Substitutions in a nanobody designed against bacterial TsaE

A phenylalanine on a loop of the bacterial tRNA threonylcarbamoyladenosine biosynthesis protein TsaE formed the centre of the site, with framework and CDR residues of a nanobody (VHH) gathered around it. All structures and binding outcomes described here were computational predictions, and none was measured experimentally.

Target sequence: MEGEYIVDLEGLKKLAKDLARELKGNEVIFLIGDLGAGKTTFTRFLVEALKPKGEVNVTSPTFAVMNVYPTEKGEVYHADLYRVKNFDFTDFEGSGILIIEWADYLKDLKPDIVVEFEHLDENRRRVRIRRTH

Starting nanobody sequence: QVQLQESGGGLVQAGGSLRLSCAASGNTSGIKAMGWYRQAPGKERELVAGINNVLIANYADSVKGRFTISRDNAKNTVYLQMNSLKPEDTAVYYCAVAVPDPDIEGSNVEYWGQGTQVTVSS

A model of the two together, with the target as the first chain:
């Protein structure tokens, strides 16, 4: 599913479902885009498609850098570096799916998947998905 | 509705230590994050440390190695152990918690304490 997509909200949800089916449970995923471009919404749809264990609330991690969502495909570590610029992800690599918003500040962590979001208008986003290897 | 009660501030000599505590009460079952901010006179409020409900912590660069955040989920209490204090650590320290917003999906509501003064003298 590498490629470029122009989607509304329902299309974004379908894109997240399609990506979830490809995940093995150990990927590092970078979400790149401006505030409000759909990163947290995409994360919510992705976690929902991974079948959470119990009740989860997918929200921005805020000042605590990271939320953890248990799913049938393993742990999802959802990080946001907007408020916390430097964080050591060593203990989390390979332990589950690592989804990082605002990853521009990272020097030593290489993603498996990069998802880029661009605001087109009120209802539409351009989403580019690529694998790095 | 979450209420926060901070304690443990005070005056201390440079190189000394303090431990801050903050107890949350009210509707505490949804608390996902707890943390500490500080504000020195004439400066903007800055994040010092945060900790999530599974005890993963993050720190501002200026306090790494000197400060330790910890959390007791059973008591809904967050702590900040401050060691090797410097005059530039002088500030009002504010406890903060985040809970999911029941009305806006994907969003959080943040609650703040009244603050506790920490003063580090030379």
């Amino acid at each position: 599913m590498e490629g470029e997509y122009i989607v509304d909200l329902e299309g974004l949800k379908k894109l997240a479902k399609d990506l979830a089916r490809e995940l093995k449970g150990n990927e590092v995923i970078f979400l790149i885009g401006d505030l409000g471009a759909g990163k947290t919404t995409f994360t919510r749809f992705l976690v929902e498609a991974l079948k959470p264990k119990g009740e989860v609330n997918v929200t921005s991690p805020t000042f605590a850098v990271m939320n953890v969502y248990p799913t049938e495909k393993g742990e999802v570590y959802h990080a946001d570096l907007y408020r916390v610029k430097n964080f050591d992800f060593t203990d989390f690599e390979g332990s589950g799916i690592l989804i990082i918003e605002w990853a521009d500040y990272l020097k030593d962590l290489k993603p498996d998947i990069v998802v880029e979001f661009e605001h087109l208008d009120e209802n539409r986003r351009r989403v580019r998905i690529r694998r790095t290897h | 509705q979450v209420q926060l009660q901070e304690s443990g501030g005070g005056l201390v000599q440079a190189g000394g230590s303090l431990r801050l505590s903050c107890a949350a009460s009210g509707n505490t079952s949804g608390i996902k994050a707890m943390g500490w901010y500080r504000q020195a006179p004439g400066k903007e409020r800055e994040l010092v440390a945060g900790i999530n409900n599974v005890l993963i912590a993050n720190y501002a660069d200026s306090v790494k190695g000197r400060f330790t955040i910890s959390r007791d989920n059973a008591k809904n209490t967050v702590y900040l152990q401050m060691n090797s204090l410097k005059p530039e650590d002088t500030a009002v320290y504010y406890c903060a918690v985040a809970v999911p917003d029941p009305d806006i999906e994907g969003s959080n509501v943040e609650y703040w304490g009244q603050g506790t003064q920490v003063t580090v003298s030379s």

Residues were numbered sequentially along each chain, without an antibody numbering scheme. In the starting model, that phenylalanine, target F63, lay against binder A33, Y37, L47, A96, A98 and E110. CDR2 ran alongside target F63 to V68 and reached target F87 and F92, while CDR3 met the target loop around T59 and S60 and formed salt bridges with target R44 and R83. Each round was built on and compared with the best design so far, called the baseline.

Round 1 introduced N52D in CDR2, where the asparagine had hydrogen-bonded to the backbone of target M66. The modelled interface deteriorated sharply, and the starting design remained the baseline. The variant could not be placed reliably on the target. Aspartate has nearly the shape of asparagine but carries a charge and cannot donate a side-chain hydrogen bond, so the target backbone may have needed a neutral donor here.

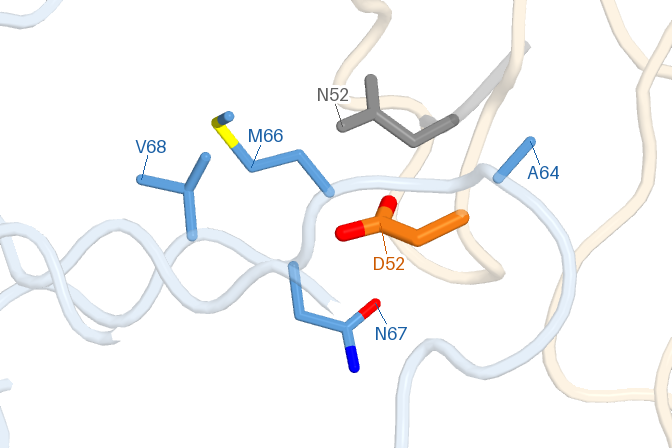
Binder N52D near target A64, M66, N67 and V68, with the old side chain in gray, the new one in orange and target residues in blue. Only one of the repeated predictions is pictured each time, with dashes for its possible hydrogen bonds; only those that persist from model to model count as bonds in the text.

Round 2 tested M34N+N58W. In CDR1, M34 had only grazed target F63, whereas N58 in CDR2 had hydrogen-bonded to the F63 backbone and rested against target A64, V65, V84 and F87. A large deterioration followed, and neither substitution was kept. Binder N34 still grazed F63. W58 retained contact with target V65 and V84 but lost the hydrogen bond, and binder A33 gained contact with target A64. The indole was probably a poor replacement for a small amide beside the target backbone, although placing a polar residue at the normally buried position 34 could also have contributed.

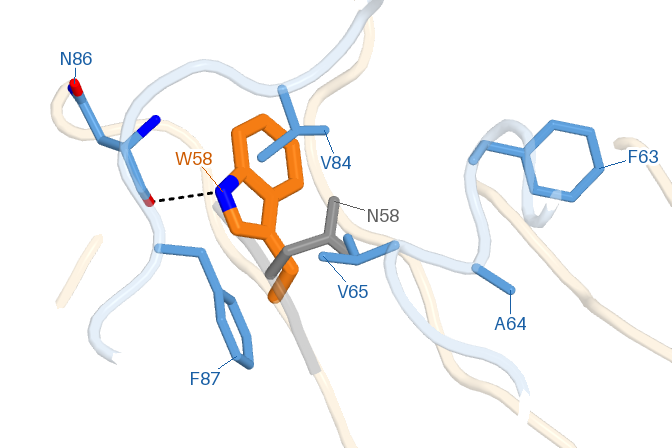
Binder N58W with target F63, A64, V65, V84, N86 and F87.

In round 3, CDR3 received I104D+G106V. I104 had made no lasting target contact, and G106 had shared a main-chain hydrogen bond with target S60. The modelled interface improved, and this variant became the baseline. V106 preserved the hydrogen bond and added contact with T40 on a target helix, while D104 stayed unengaged. Valine plausibly filled space that glycine had left empty, though a benefit from replacing an exposed isoleucine with aspartate could not be excluded.

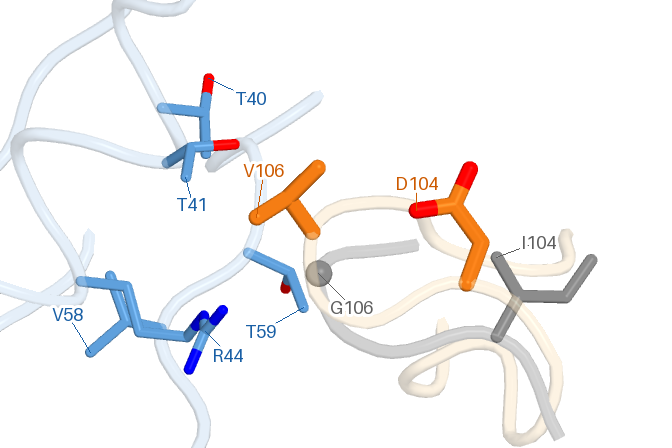
Binder I104D+G106V with target T40, T41, R44, V58 and T59.

Round 4 combined V97K+S107D, at CDR3 positions that had made only marginal contact with target F63 and T59, respectively. The modelled interface deteriorated severely, so the pair was dropped. No dependable binding geometry emerged from which to read new contacts. Two new charges may have disturbed the conformation of CDR3, particularly if V97 had supported the loop from within, but their effects were not separated.

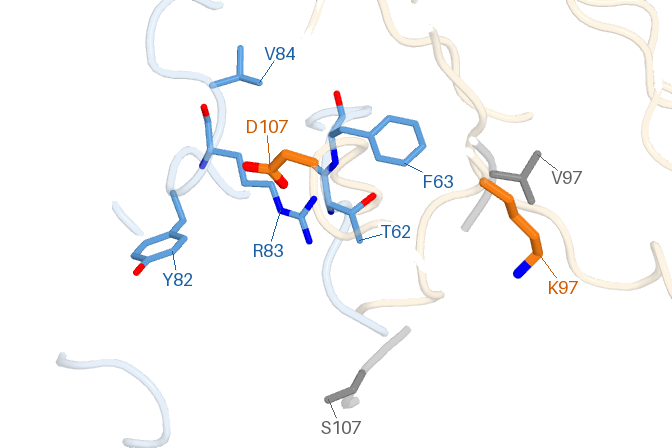
Binder V97K+S107D, laid onto the earlier design's pose, with target T62, F63, Y82, R83 and V84.

The substitutions in round 5 were A57L+V106I. A57 in CDR2 had brushed target F87, and binder V106 had touched target T40 while bonding to the target S60 backbone. The result was a large deterioration, which left the baseline unchanged. The position of the nanobody on the target became uncertain. Both substitutions added hydrophobic bulk, so crowding at either site was possible, but there were no reliable contacts to show it.

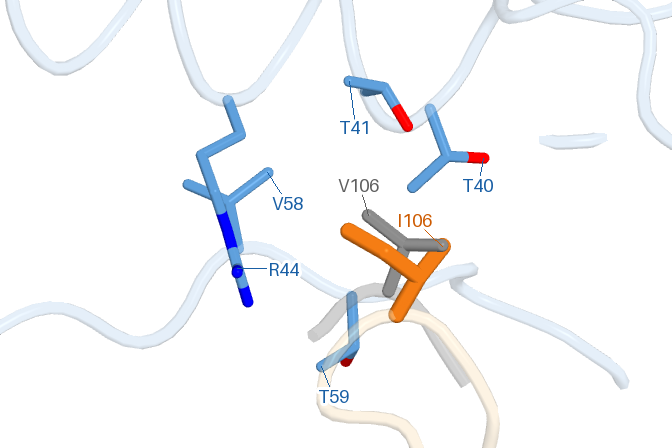
Binder V106I with target T40, T41, R44, V58 and T59.

Round 6 made the single substitution P100Y in CDR3, where proline had rested against target N57. The modelled interface deteriorated, and proline was retained. Y100 touched both N57 and T59 of the target, and binder A98 gained contact with target T62, so the contacts alone did not explain the result. Proline restricts its own backbone, and its influence on loop shape may have been worth more than the extra surface of a tyrosine.

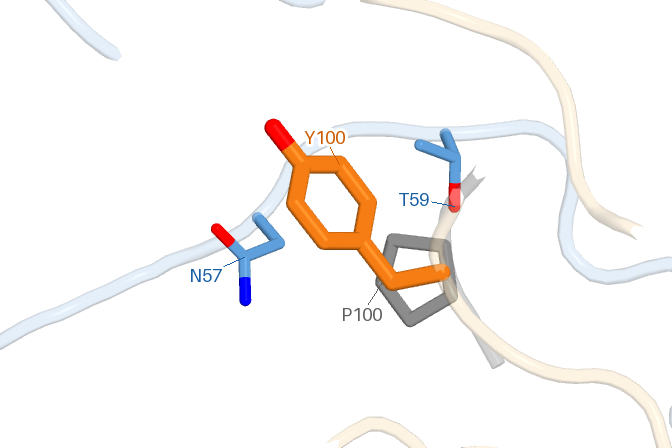
Binder P100Y with target N57 and T59.

Round 7 paired S107Y+E110V in CDR3. S107 had lightly touched target T59, while E110 had lain against target F63 and formed a salt bridge with target R83. The pair caused a steep deterioration and was discarded. V110 still met F63 but could not pair with the arginine, and Y107 found no stable partner. Binder K32 also lost its hydrogen bond to target T59, and binder E105 its packing against target R44. Loss of the salt bridge was a likely cause, although the bulky tyrosine may also have shifted the loop.

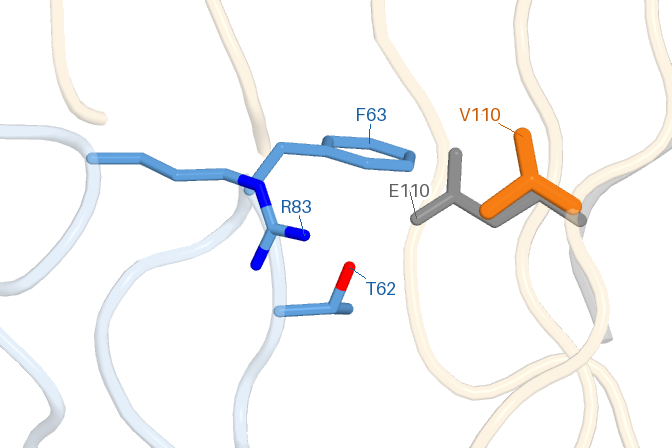
Binder E110V with target T62, F63 and R83.

In round 8, the binder carried N58Y+A96S. N58 had bonded to the target F63 backbone and contacted target A64, V65 and F87, and A96 in CDR3 had sat against F63. The modelled interface deteriorated greatly, and the baseline stood. Y58 touched target V65 and V84 without the backbone hydrogen bond, S96 stayed against F63, and binder A33 gained contact with target A64. The resemblance to the tryptophan variant pointed to position 58, though a hydroxyl beside the F63 ring might have carried its own cost.

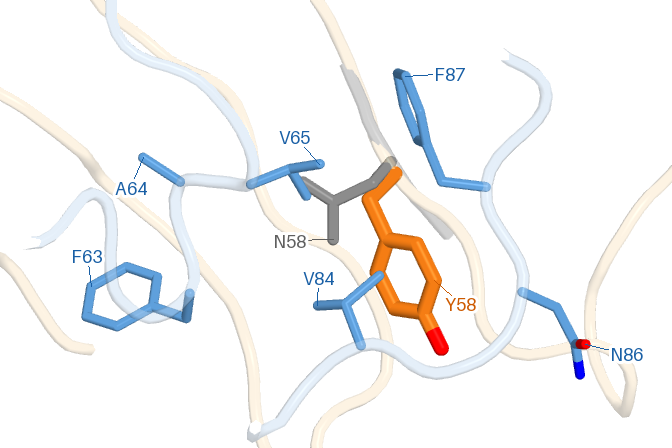
Binder N58Y with target F63, A64, V65, V84, N86 and F87.

Round 9 examined A96P alone, replacing the alanine that adjoined target F63 at the start of CDR3. This improved the modelled interface, and P96 joined D104 and V106 in the baseline. Proline maintained the F63 contact, while in CDR2, I56 gained contact with target M66 and N58 with target V84. Its compact nonpolar ring may have fitted the phenylalanine more closely, or stiffened the base of CDR3 in a way that let the whole binding face settle.

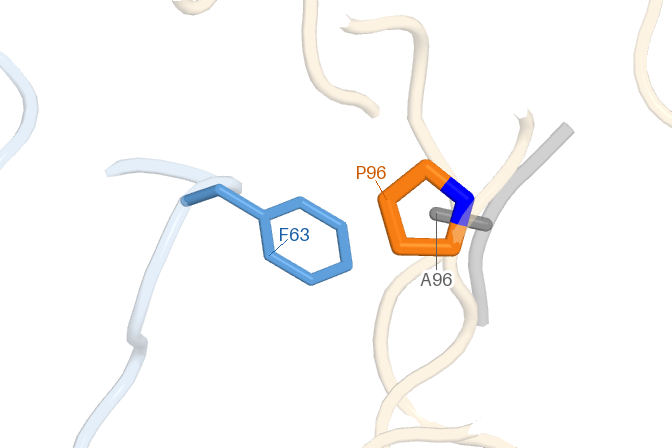
Binder A96P with target F63.

Round 10 applied K32R+N58S. K32 in CDR1 had hydrogen-bonded to target T59 and the target N57 backbone. Binder N58 had by then bonded to the backbones of both target F63 and V65, amid contacts with target A64, V65, V84 and F87. The modelled interface underwent a large deterioration, and both substitutions were rejected. R32 kept only the bond to N57, and S58 touched V65 and F87 but made neither backbone bond. Binder D61 lost its hydrogen bond to target N86, and binder A33 again met target A64. Serine was probably too short to replace the amide, suggesting that polarity alone was insufficient, although K32R may have shared responsibility.

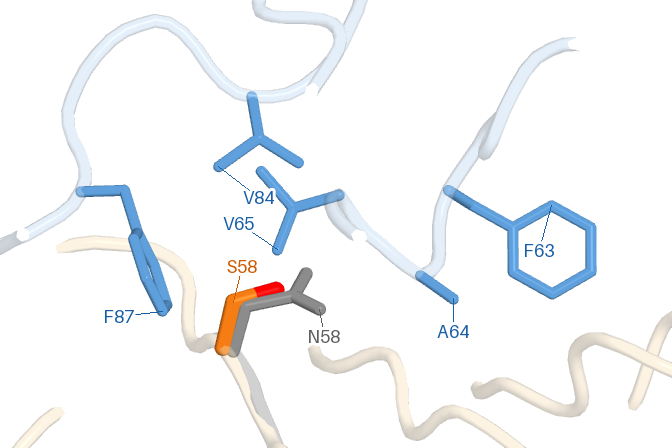
Binder N58S with target F63, A64, V65, V84 and F87.

Round 11 altered adjacent CDR3 residues with E105P+V106G. E105 had formed a salt bridge with target R44, and V106 had contacted target T40 and R44 and bonded to the target S60 backbone. The modelled interface deteriorated, and the variant was set aside. P105 had no persistent contact, while G106 merely skimmed the target and lost the hydrogen bond. Glycine had made that bond in the starting design, so the neighbouring proline, or the missing salt bridge, may have helped to loosen this segment.

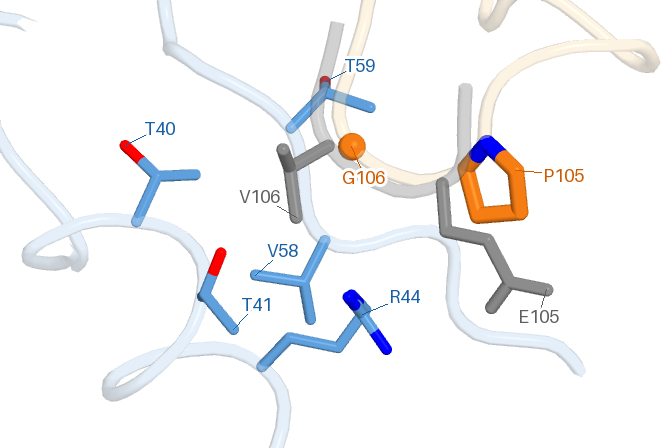
Binder E105P+V106G with target T40, T41, R44, V58 and T59.

For round 12, N58F+E105D replaced the binder asparagine that bonded to the target F63 and V65 backbones and the glutamate that paired with target R44. The deterioration was large, and the baseline was kept. F58 touched target V65 and V84 without hydrogen bonds, and D105 made only glancing contacts and no salt bridge. Binder I56 lost contact with target M66 and binder V106 with target R44, while binder A33 gained target A64. Both substitutions plausibly contributed, since a phenyl ring lacks the bonding groups of an amide and aspartate holds its charge on a shorter arm.

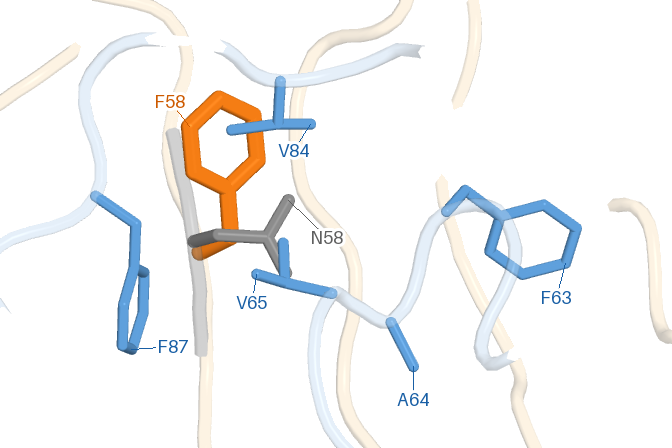
Binder N58F with target F63, A64, V65, V84 and F87.

Round 13 tested V106S by itself, at the CDR3 valine lying against target T40 and R44. With serine the modelled interface deteriorated, so valine stayed. S106 preserved the T40 contact and the main-chain bond to target S60, and it hydrogen-bonded to R44 in place of packing against it. The comparison suggested that a branched nonpolar group suited this spot better than an additional hydrogen bond, which would have to compete with water.

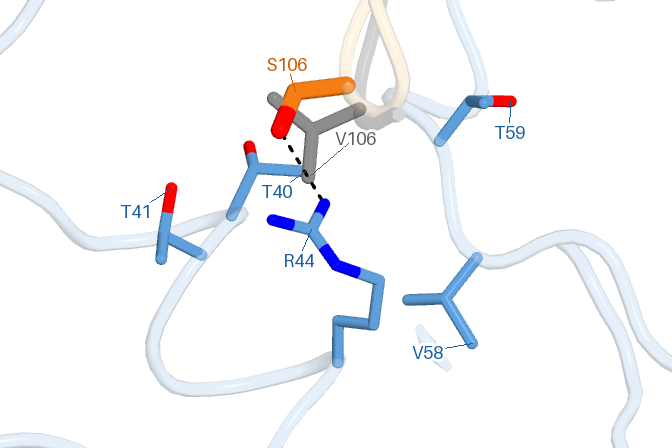
Binder V106S with target T40, T41, R44, V58 and T59.

Round 14 brought N53D+A57P into CDR2. N53 had lacked a consistent target contact, and A57 had only brushed target F87. The modelled interface improved, and both substitutions entered the baseline. D53 remained unengaged and P57 still only brushed F87. Elsewhere, binder K32 lost its bond to target T59, and binder I56 and N58 lost contact with target M66 and A64, respectively. The contacts thus did not account for the gain. Proline may have steadied the backbone next to N58, or the added negative charge may have helped.

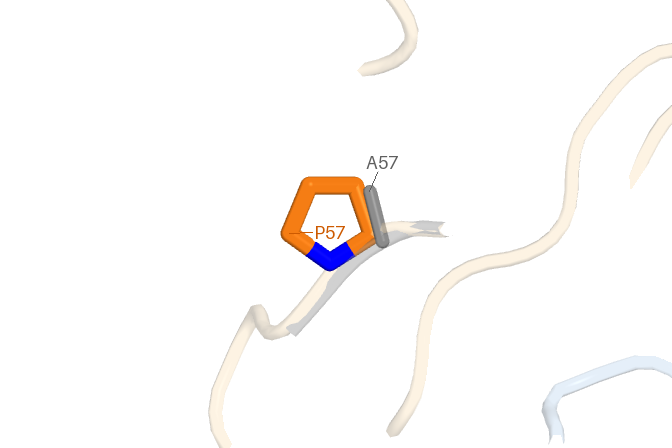
Binder A57P, with no target residue close enough to be drawn.

Round 15 introduced A33G+P57L. A33 in CDR1 had pressed against target F63, and binder P57 had lain just within reach of target F87. The modelled interface deteriorated sharply, and neither change was carried forward. G33 only grazed target F63 and A64, and L57 gained no firmer hold on F87. Binder W112 came into contact with F63, but binder L47 lost that contact, N58 lost its bond to the F63 backbone, and binder P100 left target N57. Removing the alanine methyl group may have rearranged the pocket around F63. However, L57 had also been present in round 5, so it remained a possible cause.

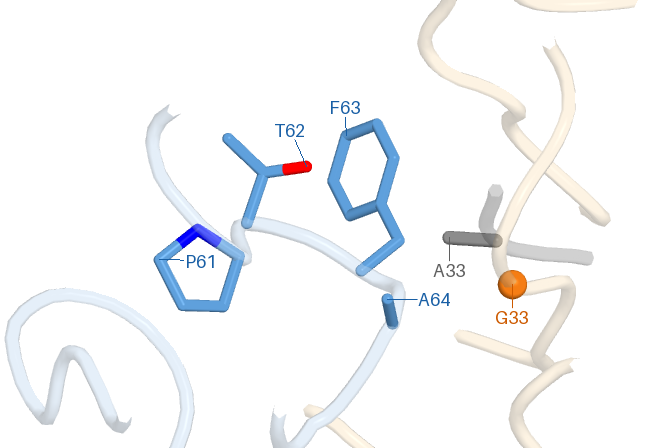
Binder A33G with target P61, T62, F63 and A64.

In round 16, N108H replaced a CDR3 asparagine that had hydrogen-bonded to target T59 and the target S60 backbone and touched target T62. The modelled interface deteriorated, and asparagine was retained. H108 kept the T62 contact and bonded to target R83 but gave up both original hydrogen bonds, while binder P100 shifted from target N57 to T59. The larger ring apparently could not reproduce the fit of the amide to this loop.

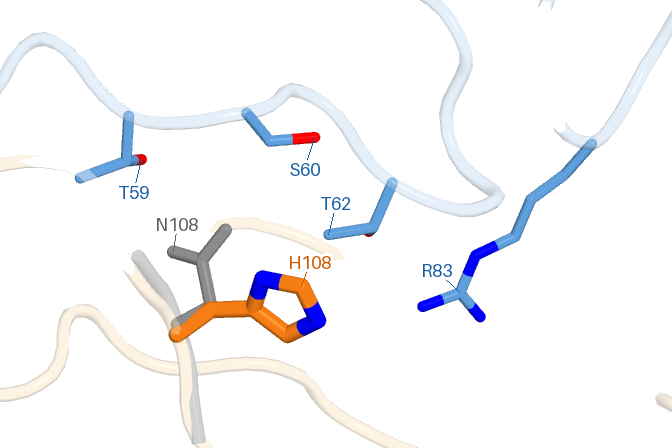
Binder N108H with target T59, S60, T62 and R83.

The best design overall was the baseline established in round 14, carrying N53D+A57P+A96P+I104D+G106V. Its modelled interface was greatly improved over that of the starting nanobody and was predicted with confidence.

Final nanobody sequence: QVQLQESGGGLVQAGGSLRLSCAASGNTSGIKAMGWYRQAPGKERELVAGINDVLIPNYADSVKGRFTISRDNAKNTVYLQMNSLKPEDTAVYYCPVAVPDPDDEVSNVEYWGQGTQVTVSS

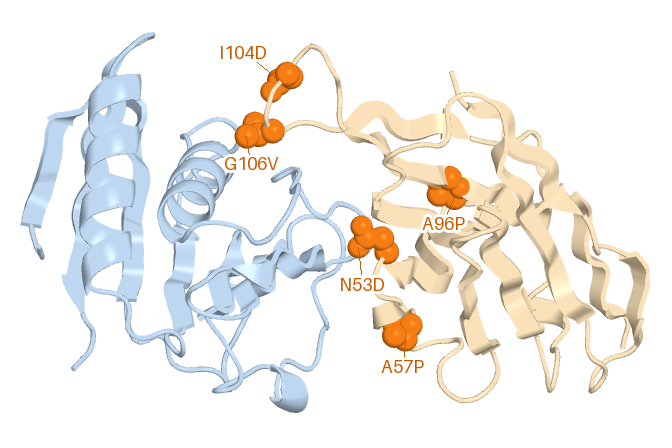
The whole final complex, with the target in pale blue, the binder in pale orange and the side chains that differ from the start as orange spheres.

Taken together, the predictions favored a binder that enclosed target F63 in a largely nonpolar pocket of A33, Y37, L47, P96 and A98, with proline preferred to alanine at 96. Around this pocket they favored neutral amides able to bond to the target backbone: binder N52 to M66, N58 to F63 and N108 to S60. Single substitutions supported this at 52 and 108. At 58, every aromatic or serine variant fared much worse, though each carried a second substitution. The preferred designs also placed valine at binder 106 against target T40 and R44, and kept glutamates at binder 105 and 110 to reach target R44 and R83, although those glutamates were only varied in pairs. Binder V54, I56 and D61 contacted target V68, F92 and N86, respectively, but were never varied, and binder D53, P57 and D104 were favored only within paired substitutions.

The predictions disfavored aspartate at binder 52, tyrosine in place of P100, serine at 106 and histidine at 108. With less certain attribution, they also disfavored leucine at 57, glycine at 33 and new charges at 97 and 107. In the variants that fared worse, newly gained contacts did not make up for lost hydrogen bonds to the target backbone.